# Nanobody replacements against the proteic killer suppression protein

A lone histidine sits on a strand in the modelled binding site of the proteic killer suppression protein, a site that also includes hydrophobic strand residues, helical glutamates and acidic loops. The binder is a 120-residue nanobody. All structures and outcomes here are computed predictions, untested by experiment.

Target: MEIHFRDEYLEELAENKKFTGKPKFPEEVVIAYKKRIFQVKGAKGTQDLRQIKSLHFEKLKEKKFKDKYSIRLNKAYRLIFEIGKDDRLEIMIIEEINNHYA

Starting nanobody: QVQLQESGGGLVQPGGSLRLSCAASGFTFSDYFMYWVRQAPEKGLEWVSTISHKGTRTYYKDSVKGRFTVSRDNAKNTLYLQMNSLKPEDAAQYYCATFVRTSDGTKNYRGQGTQVTVSS

In silico complex, binder last:
Amino acid sequence: MEIHFRDEYLEELAENKKFTGKPKFPEEVVIAYKKRIFQVKGAKGTQDLRQIKSLHFEKLKEKKFKDKYSIRLNKAYRLIFEIGKDDRLEIMIIEEINNHYA
Amino acid sequence: QVQLQESGGGLVQPGGSLRLSCAASGFTFSDYFMYWVRQAPEKGLEWVSTISHKGTRTYYKDSVKGRFTVSRDNAKNTLYLQMNSLKPEDAAQYYCATFVRTSDGTKNYRGQGTQVTVSS
């Protein structure tokens, strides 16, 4: 599945093995984020994501996240994104890493 | 009204080049990622390239990487696709597209397209 990043920090975090910038998230969240990006890149589309139960792929109901989705990183953190759809084409657009309880 | 109009398609030989343009209006162009997609006869819509809203990040389908270059001019509300070393498999109707946030949610907009034909 094609992944594009609205946030440059998150793109560097996903793609740079030696990212040395100031950390914004706990190490366990960063590890989970990198794993989730790898899993999404291997998926054919959102149907595949729904079948991977550990992702907890869901459409968000909060008004501030209208038309946005999440997958779980750990108990407290989730990855927030949009899905751009045109015909059978699906593109994930990464928005933010969000602390569910903050 | 969101409007997208592609131009610059044509007939070229294998190994040739074309530059596509997309004129945009009806939204704040500089706030949105822009996409190039294509459709060959009897094929589904295929993603080709993406450029970030400021033009600082670019993305390409593997089969076009190194041959195609996406760019934008936010002062002119125009998106470009430079296509070099064209192959027969690149022949398609090319569209620019975007996802615009509206009061009814995020909407996909796509132009009418421009035809690229590659033949000897």

Numbering runs sequentially along each chain, with no antibody scheme. Every replacement is in the binder, and each mutant is built from and compared with the template, the best design so far.

1. In CDR2, T50 and Y59 rest against target H4, and Y59 hydrogen-bonds to target E11 and the F5 backbone. Is T50N/Y59K worse at binding than the template? Prediction: No, they are comparable, and the template stays. N50 hydrogen-bonds to H4, while K59 forms a salt bridge with target E15 but approaches the positive target K41. Gains and losses may cancel.

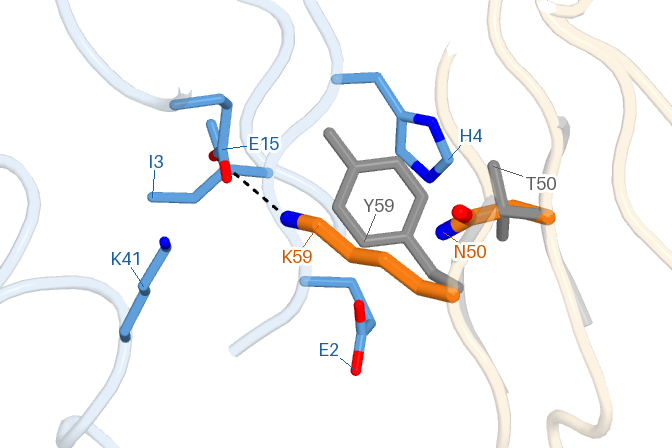
T50N/Y59K near target H4, E15 and K41, with the old binder laid onto the new pose; old side chains are gray, new ones orange and target residues blue. The close-ups each come from a single predicted structure, whose polar contacts are dashed; some don't hold up in repeat predictions, and the text doesn't count them.

2. R57 in CDR2 touches target E8 and forms a salt bridge with E11. True or false: R57L would outperform the template. Prediction: True, and it becomes the template. L57 lies against target E11, and binder Y35 gains a hydrogen bond to target D86. Leucine may suit the hydrocarbon part of glutamate, so even an acidic helix can accommodate a nonpolar neighbour.

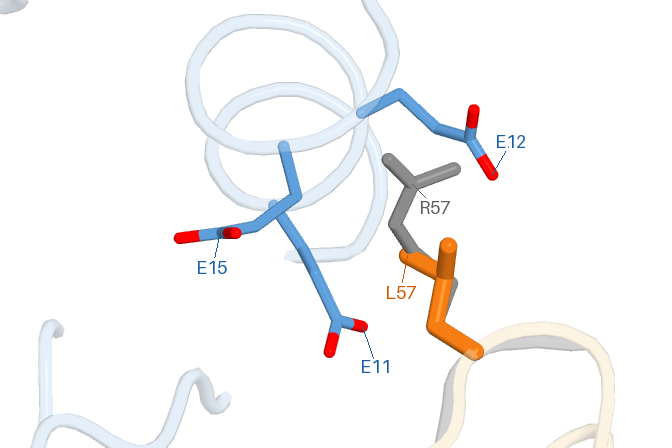
R57L beside target E11, E12 and E15, with the old binder laid onto the new pose.

3. In CDR2, H53 and K54 both contact target E8, the lysine through a salt bridge. Does H53K/K54R favour binding or disfavour it? Prediction: Favours it, and both replacements carry forward. R54 keeps the bridge, while K53 only grazes target R6 and E8. Extra positive charge near the acidic helix may help, but the contacts change little and neither replacement can be credited alone.

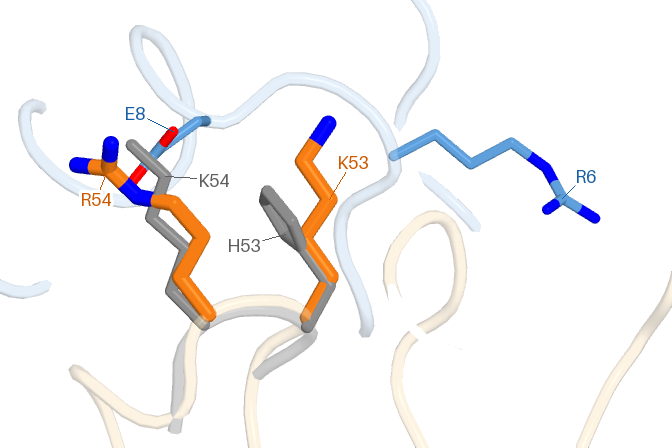
H53K/K54R beside target R6 and E8.

4. Binder Y59 now hydrogen-bonds to target E11 and leans on E15, while N108 in CDR3 touches target D86. True or false: Y59F/N108P changes binding very little. Prediction: False; binding deteriorates. F59 merely brushes target K41, and P108 stays against D86. Losing the hydroxyl, constraining the loop with proline, or both could be responsible.

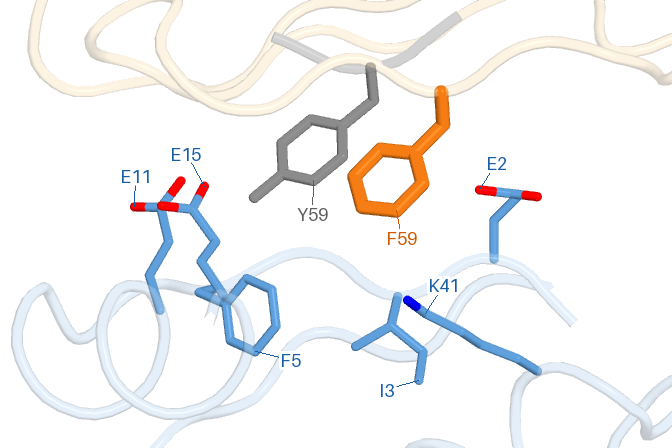
Y59F from this pair, with target residues including E11, E15 and K41.

5. In CDR3, F99 lies against target G84, K85, I91 and I93, its backbone hydrogen-bonding to target R6. Binder T106 hydrogen-bonds to target E82. Does F99R/T106N weaken or strengthen the binder's grip? Prediction: Weakens it greatly. No reliable pose emerges, so new contacts cannot be read. A charge on the hydrophobic patch is a plausible cause, though T106N may contribute.

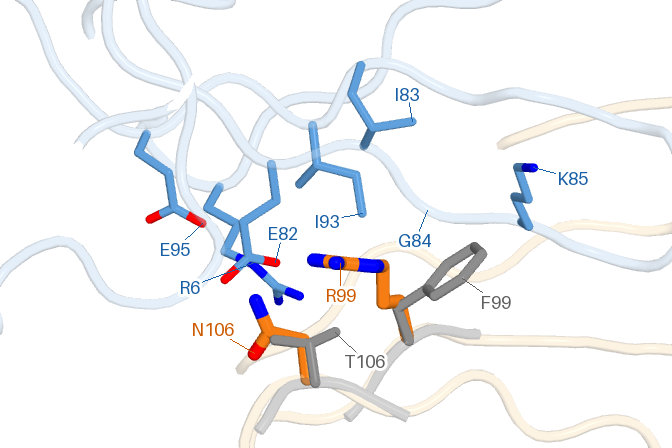
F99R/T106N laid onto the earlier pose, near target R6, E82, G84, K85 and I93.

6. F33 in CDR1 sits against target H4 and I93. Any binding benefit from F33L? Prediction: None; it is a severe liability. The mutant cannot be placed on the target with confidence. Leucine is still hydrophobic, which suggests that shape matters here too.

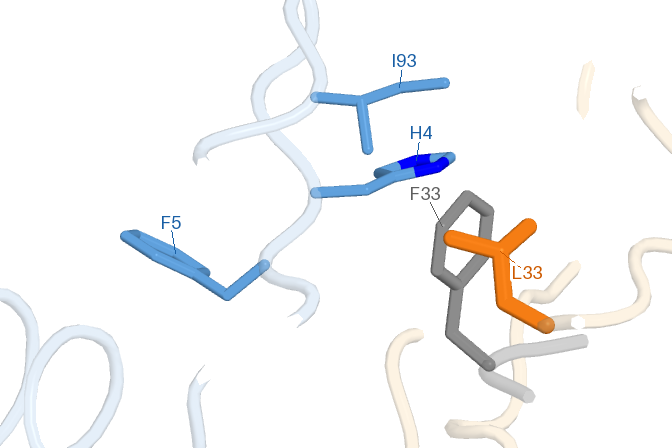
F33L with target H4, F5 and I93.

7. Y59F alone removes the hydroxyl from the tyrosine that bonds to target E11 and rests on E15. Is this mutant worse at binding than the template? Prediction: Yes, worse. F59 keeps the E15 contact but loses the hydrogen bond, suggesting that a polar tip is useful beside these glutamates.

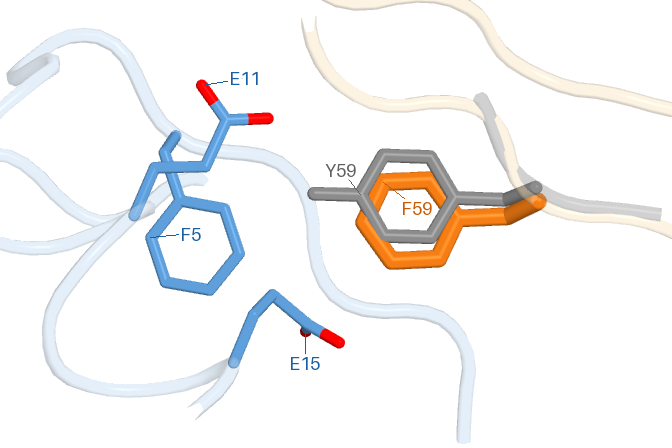
Y59F beside target F5, E11 and E15.

8. Binder N108 rests against target D86. True or false: N108Q would outperform the template. Prediction: False, it would underperform. The longer amide keeps the contact and adds a hydrogen bond to D86, so the contacts do not explain the loss.

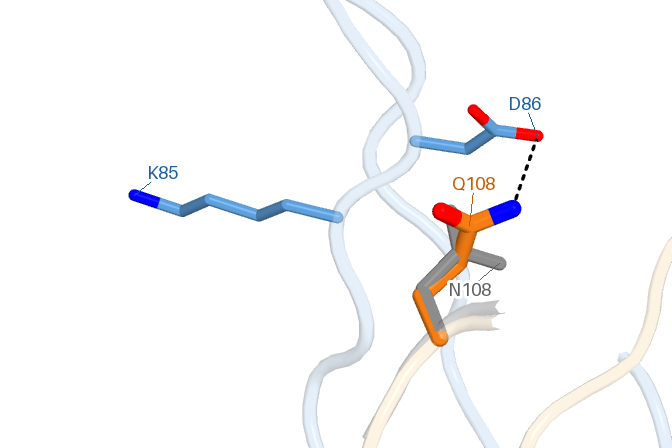
N108Q beside target K85 and D86.

9. Binder R54 pairs with target E8, and binder Y59 meets target E11 and E15. Does R54Y/Y59R favour binding or disfavour it? Prediction: Disfavours it. Y54 touches E8 without a salt bridge. R59 keeps the E15 contact and trades the E11 bond for a salt bridge to target E2 and a hydrogen bond to the I3 backbone. These gains apparently fail to repay the losses along the helix.

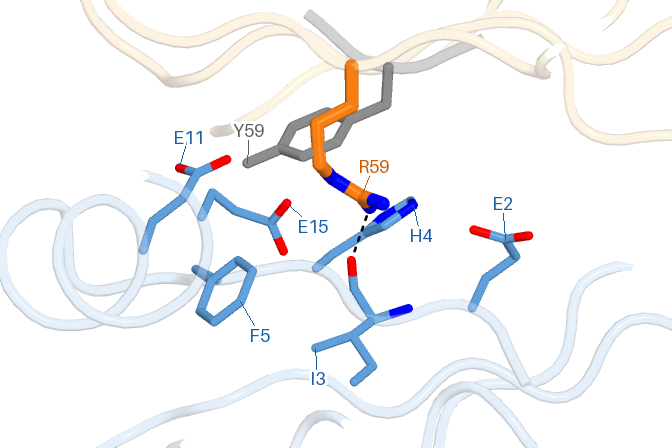
Y59R from this pair, with target residues including E2, I3, E11 and E15.

10. F33I puts a branched side chain where the ring meets target H4 and I93. True or false: this changes binding very little. Prediction: True, and the template stays. I33 contacts target H4 and F5, while binder K53 and T106 gain hydrogen bonds to target R6. A ring seems dispensable, though the contacts leave unclear why leucine fares so much worse.

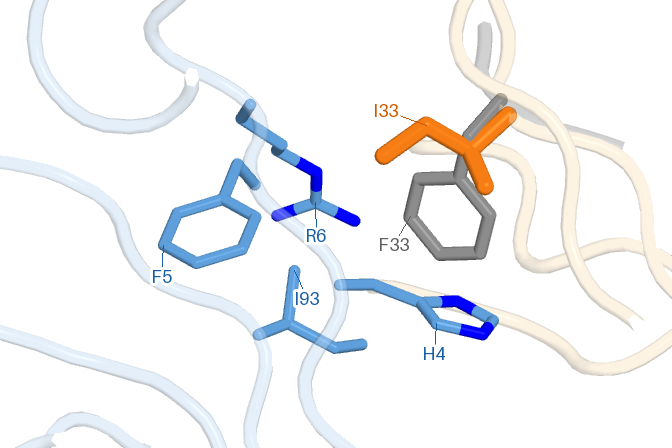
F33I among target H4, F5, R6 and I93.

11. Binder F99 covers target G84, K85, I91 and I93. Does F99Y weaken or strengthen the grip? Prediction: Weakens it. Y99 retains most contacts and hydrogen-bonds to the K85 backbone, but binder Y35 loses its packing against target D86 and I91. Accommodating the hydroxyl may disturb the neighbouring fit.

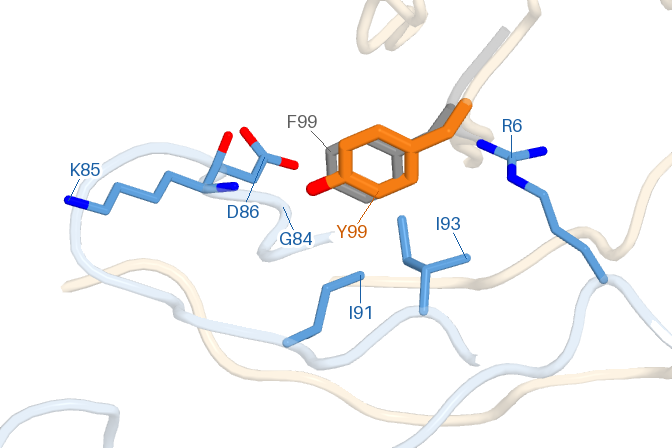
F99Y with target G84, K85, D86, I91 and I93.

12. Y35 in CDR1 hydrogen-bonds to target D86 and touches I91. Any binding benefit from Y35R? Prediction: No benefit, no harm, so Y35 stays. R35 forms salt bridges with target E2 and D86 and still touches I91. The cost of stripping water from these charges may offset the new pairing.

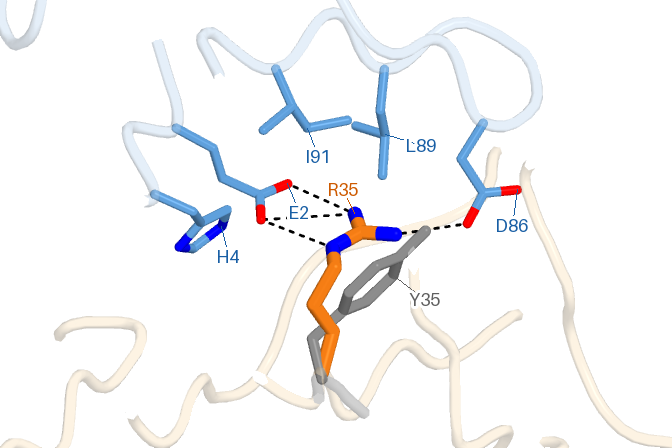
Y35R among target E2, H4, D86, L89 and I91.

13. F99H puts a smaller, more polar ring where phenylalanine meets target G84, K85, I91 and I93. Is this mutant worse at binding than the template? Prediction: Yes, worse. H99 loses the K85 contact, and binder Y35 no longer nestles against target D86. Together with F99Y, this suggests a patch that prefers a wholly nonpolar ring.

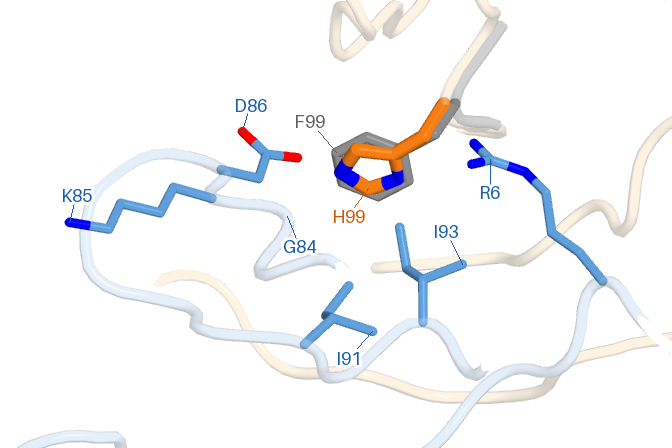
F99H with target G84, K85, D86, I91 and I93.

14. R101 in CDR3 forms a salt bridge with target E95 but lies near the positive R6 and K68. Binder N108 touches target D86. True or false: R101S/N108D would outperform the template. Prediction: False, it would fall far short. There is no trustworthy pose. Serine cannot keep the bridge and aspartate may repel D86, but their effects cannot be separated.

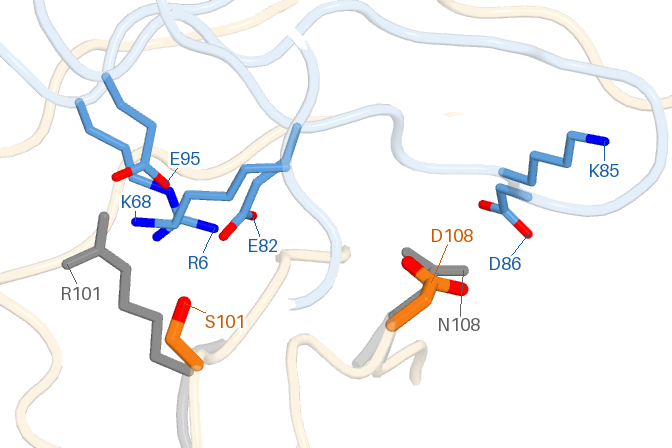
R101S/N108D with target R6, K68, D86 and E95.

15. Binder T106 hydrogen-bonds to target E82. Does T106K favour binding or disfavour it? Prediction: Strongly disfavours it. Although lysine could in principle pair with E82, no dependable complex results. Its length, or repulsion from nearby target R6, may be the obstacle.

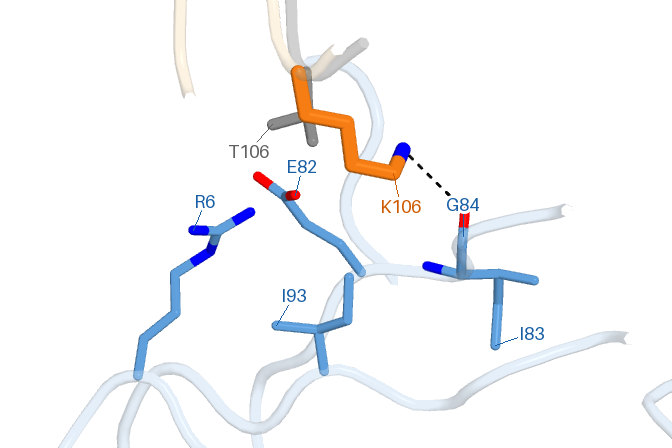
T106K with target R6, E82, I83, G84 and I93.

16. T106R exchanges the same threonine, bonded to target E82, for arginine. True or false: binding changes very little. Prediction: False; binding deteriorates sharply. The pose is again uncertain. Every mutant with a larger residue here, including the earlier pair containing asparagine, fares badly, so space may be tight.

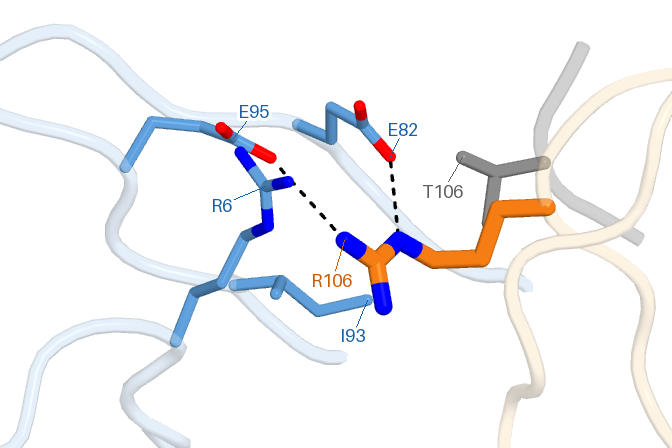
T106R with target R6, E82, I93 and E95.

17. Binder F33 contacts target H4 and I93, while binder K53 skims target R6 and E8. Does F33H/K53Y weaken or strengthen the grip? Prediction: Weakens it. H33 meets target H4 and F5 and hydrogen-bonds to E11, while Y53 makes only glancing contact with target F5, D7 and E8. The smaller ring at 33 or the lost charge at 53 may outweigh the new bond.

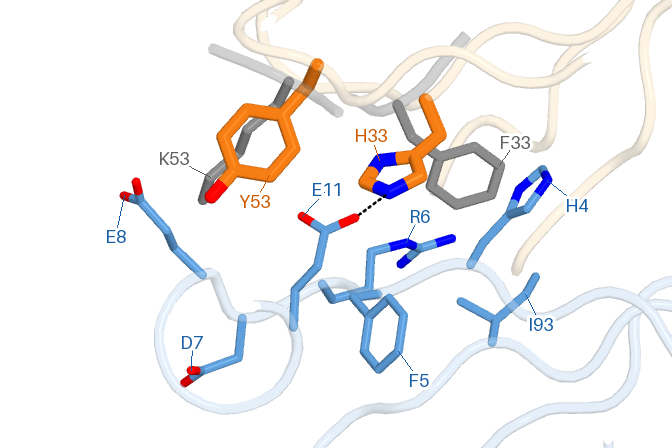
F33H/K53Y with target H4, F5, D7, E8 and E11.

18. F33Y adds a hydroxyl to the ring lying against target H4 and I93. Any binding benefit? Prediction: Yes, and the mutant becomes the template. Y33 contacts target H4 and F5 and hydrogen-bonds to E11, which loses its bond to binder Y59. Binder T50 and K53 gain hydrogen bonds to target E2 and the R6 backbone, respectively. Tyrosine probably helps by combining strand packing with a polar reach to the helix.

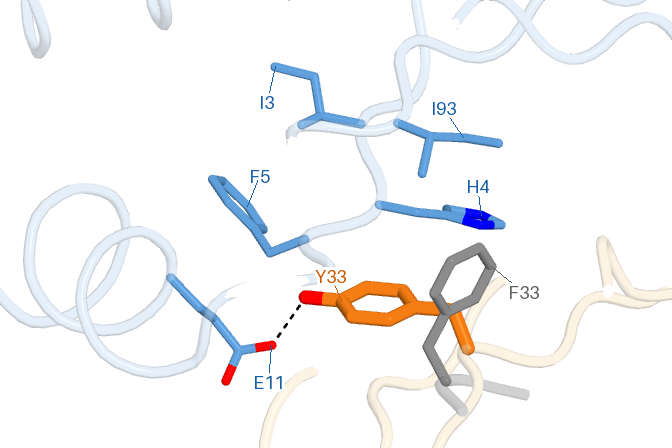
F33Y among target I3, H4, F5, E11 and I93.

The best design overall is F33Y/H53K/K54R/R57L, predicted to bind far better than the starting nanobody.

Final nanobody: QVQLQESGGGLVQPGGSLRLSCAASGFTFSDYYMYWVRQAPEKGLEWVSTISKRGTLTYYKDSVKGRFTVSRDNAKNTLYLQMNSLKPEDAAQYYCATFVRTSDGTKNYRGQGTQVTVSS

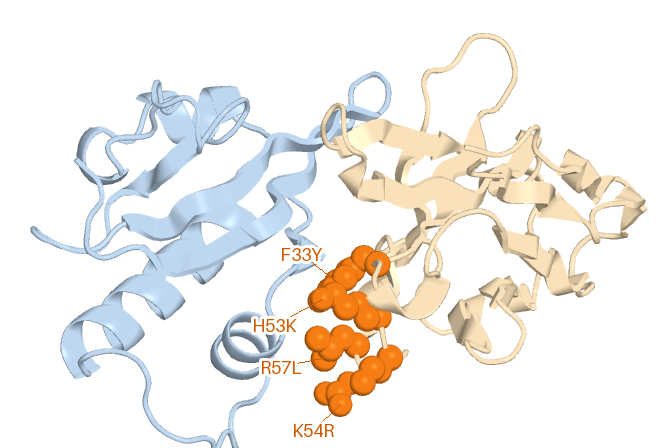
The final complex, with the target pale blue, the binder pale orange and the side chains of F33Y/H53K/K54R/R57L as orange spheres.

The predictions favour a binder that spans the target's strands and acidic helix. Tyrosine at binder position 33 links target H4 and F5 to E11, and phenylalanine at 99 covers target I91 and I93. Along the helix, the favoured CDR2 combines positive residues at 53 and 54, leucine at 57 and a polar tip at 59, whose tyrosine ends up hydrogen-bonded to target E15. Target D86 is met by tyrosine or arginine at 35, asparagine at 108 and the binder's framework R110. Binder T106 and R101 are best kept for target E82 and E95, although R101 is only replaced as part of a pair.

The predictions disfavour leucine at 33, phenylalanine at 59, polar rings at 99, long positive side chains at 106 and glutamine at 108. An extra hydrogen bond or a nearby opposite charge is not enough reason to expect tighter binding.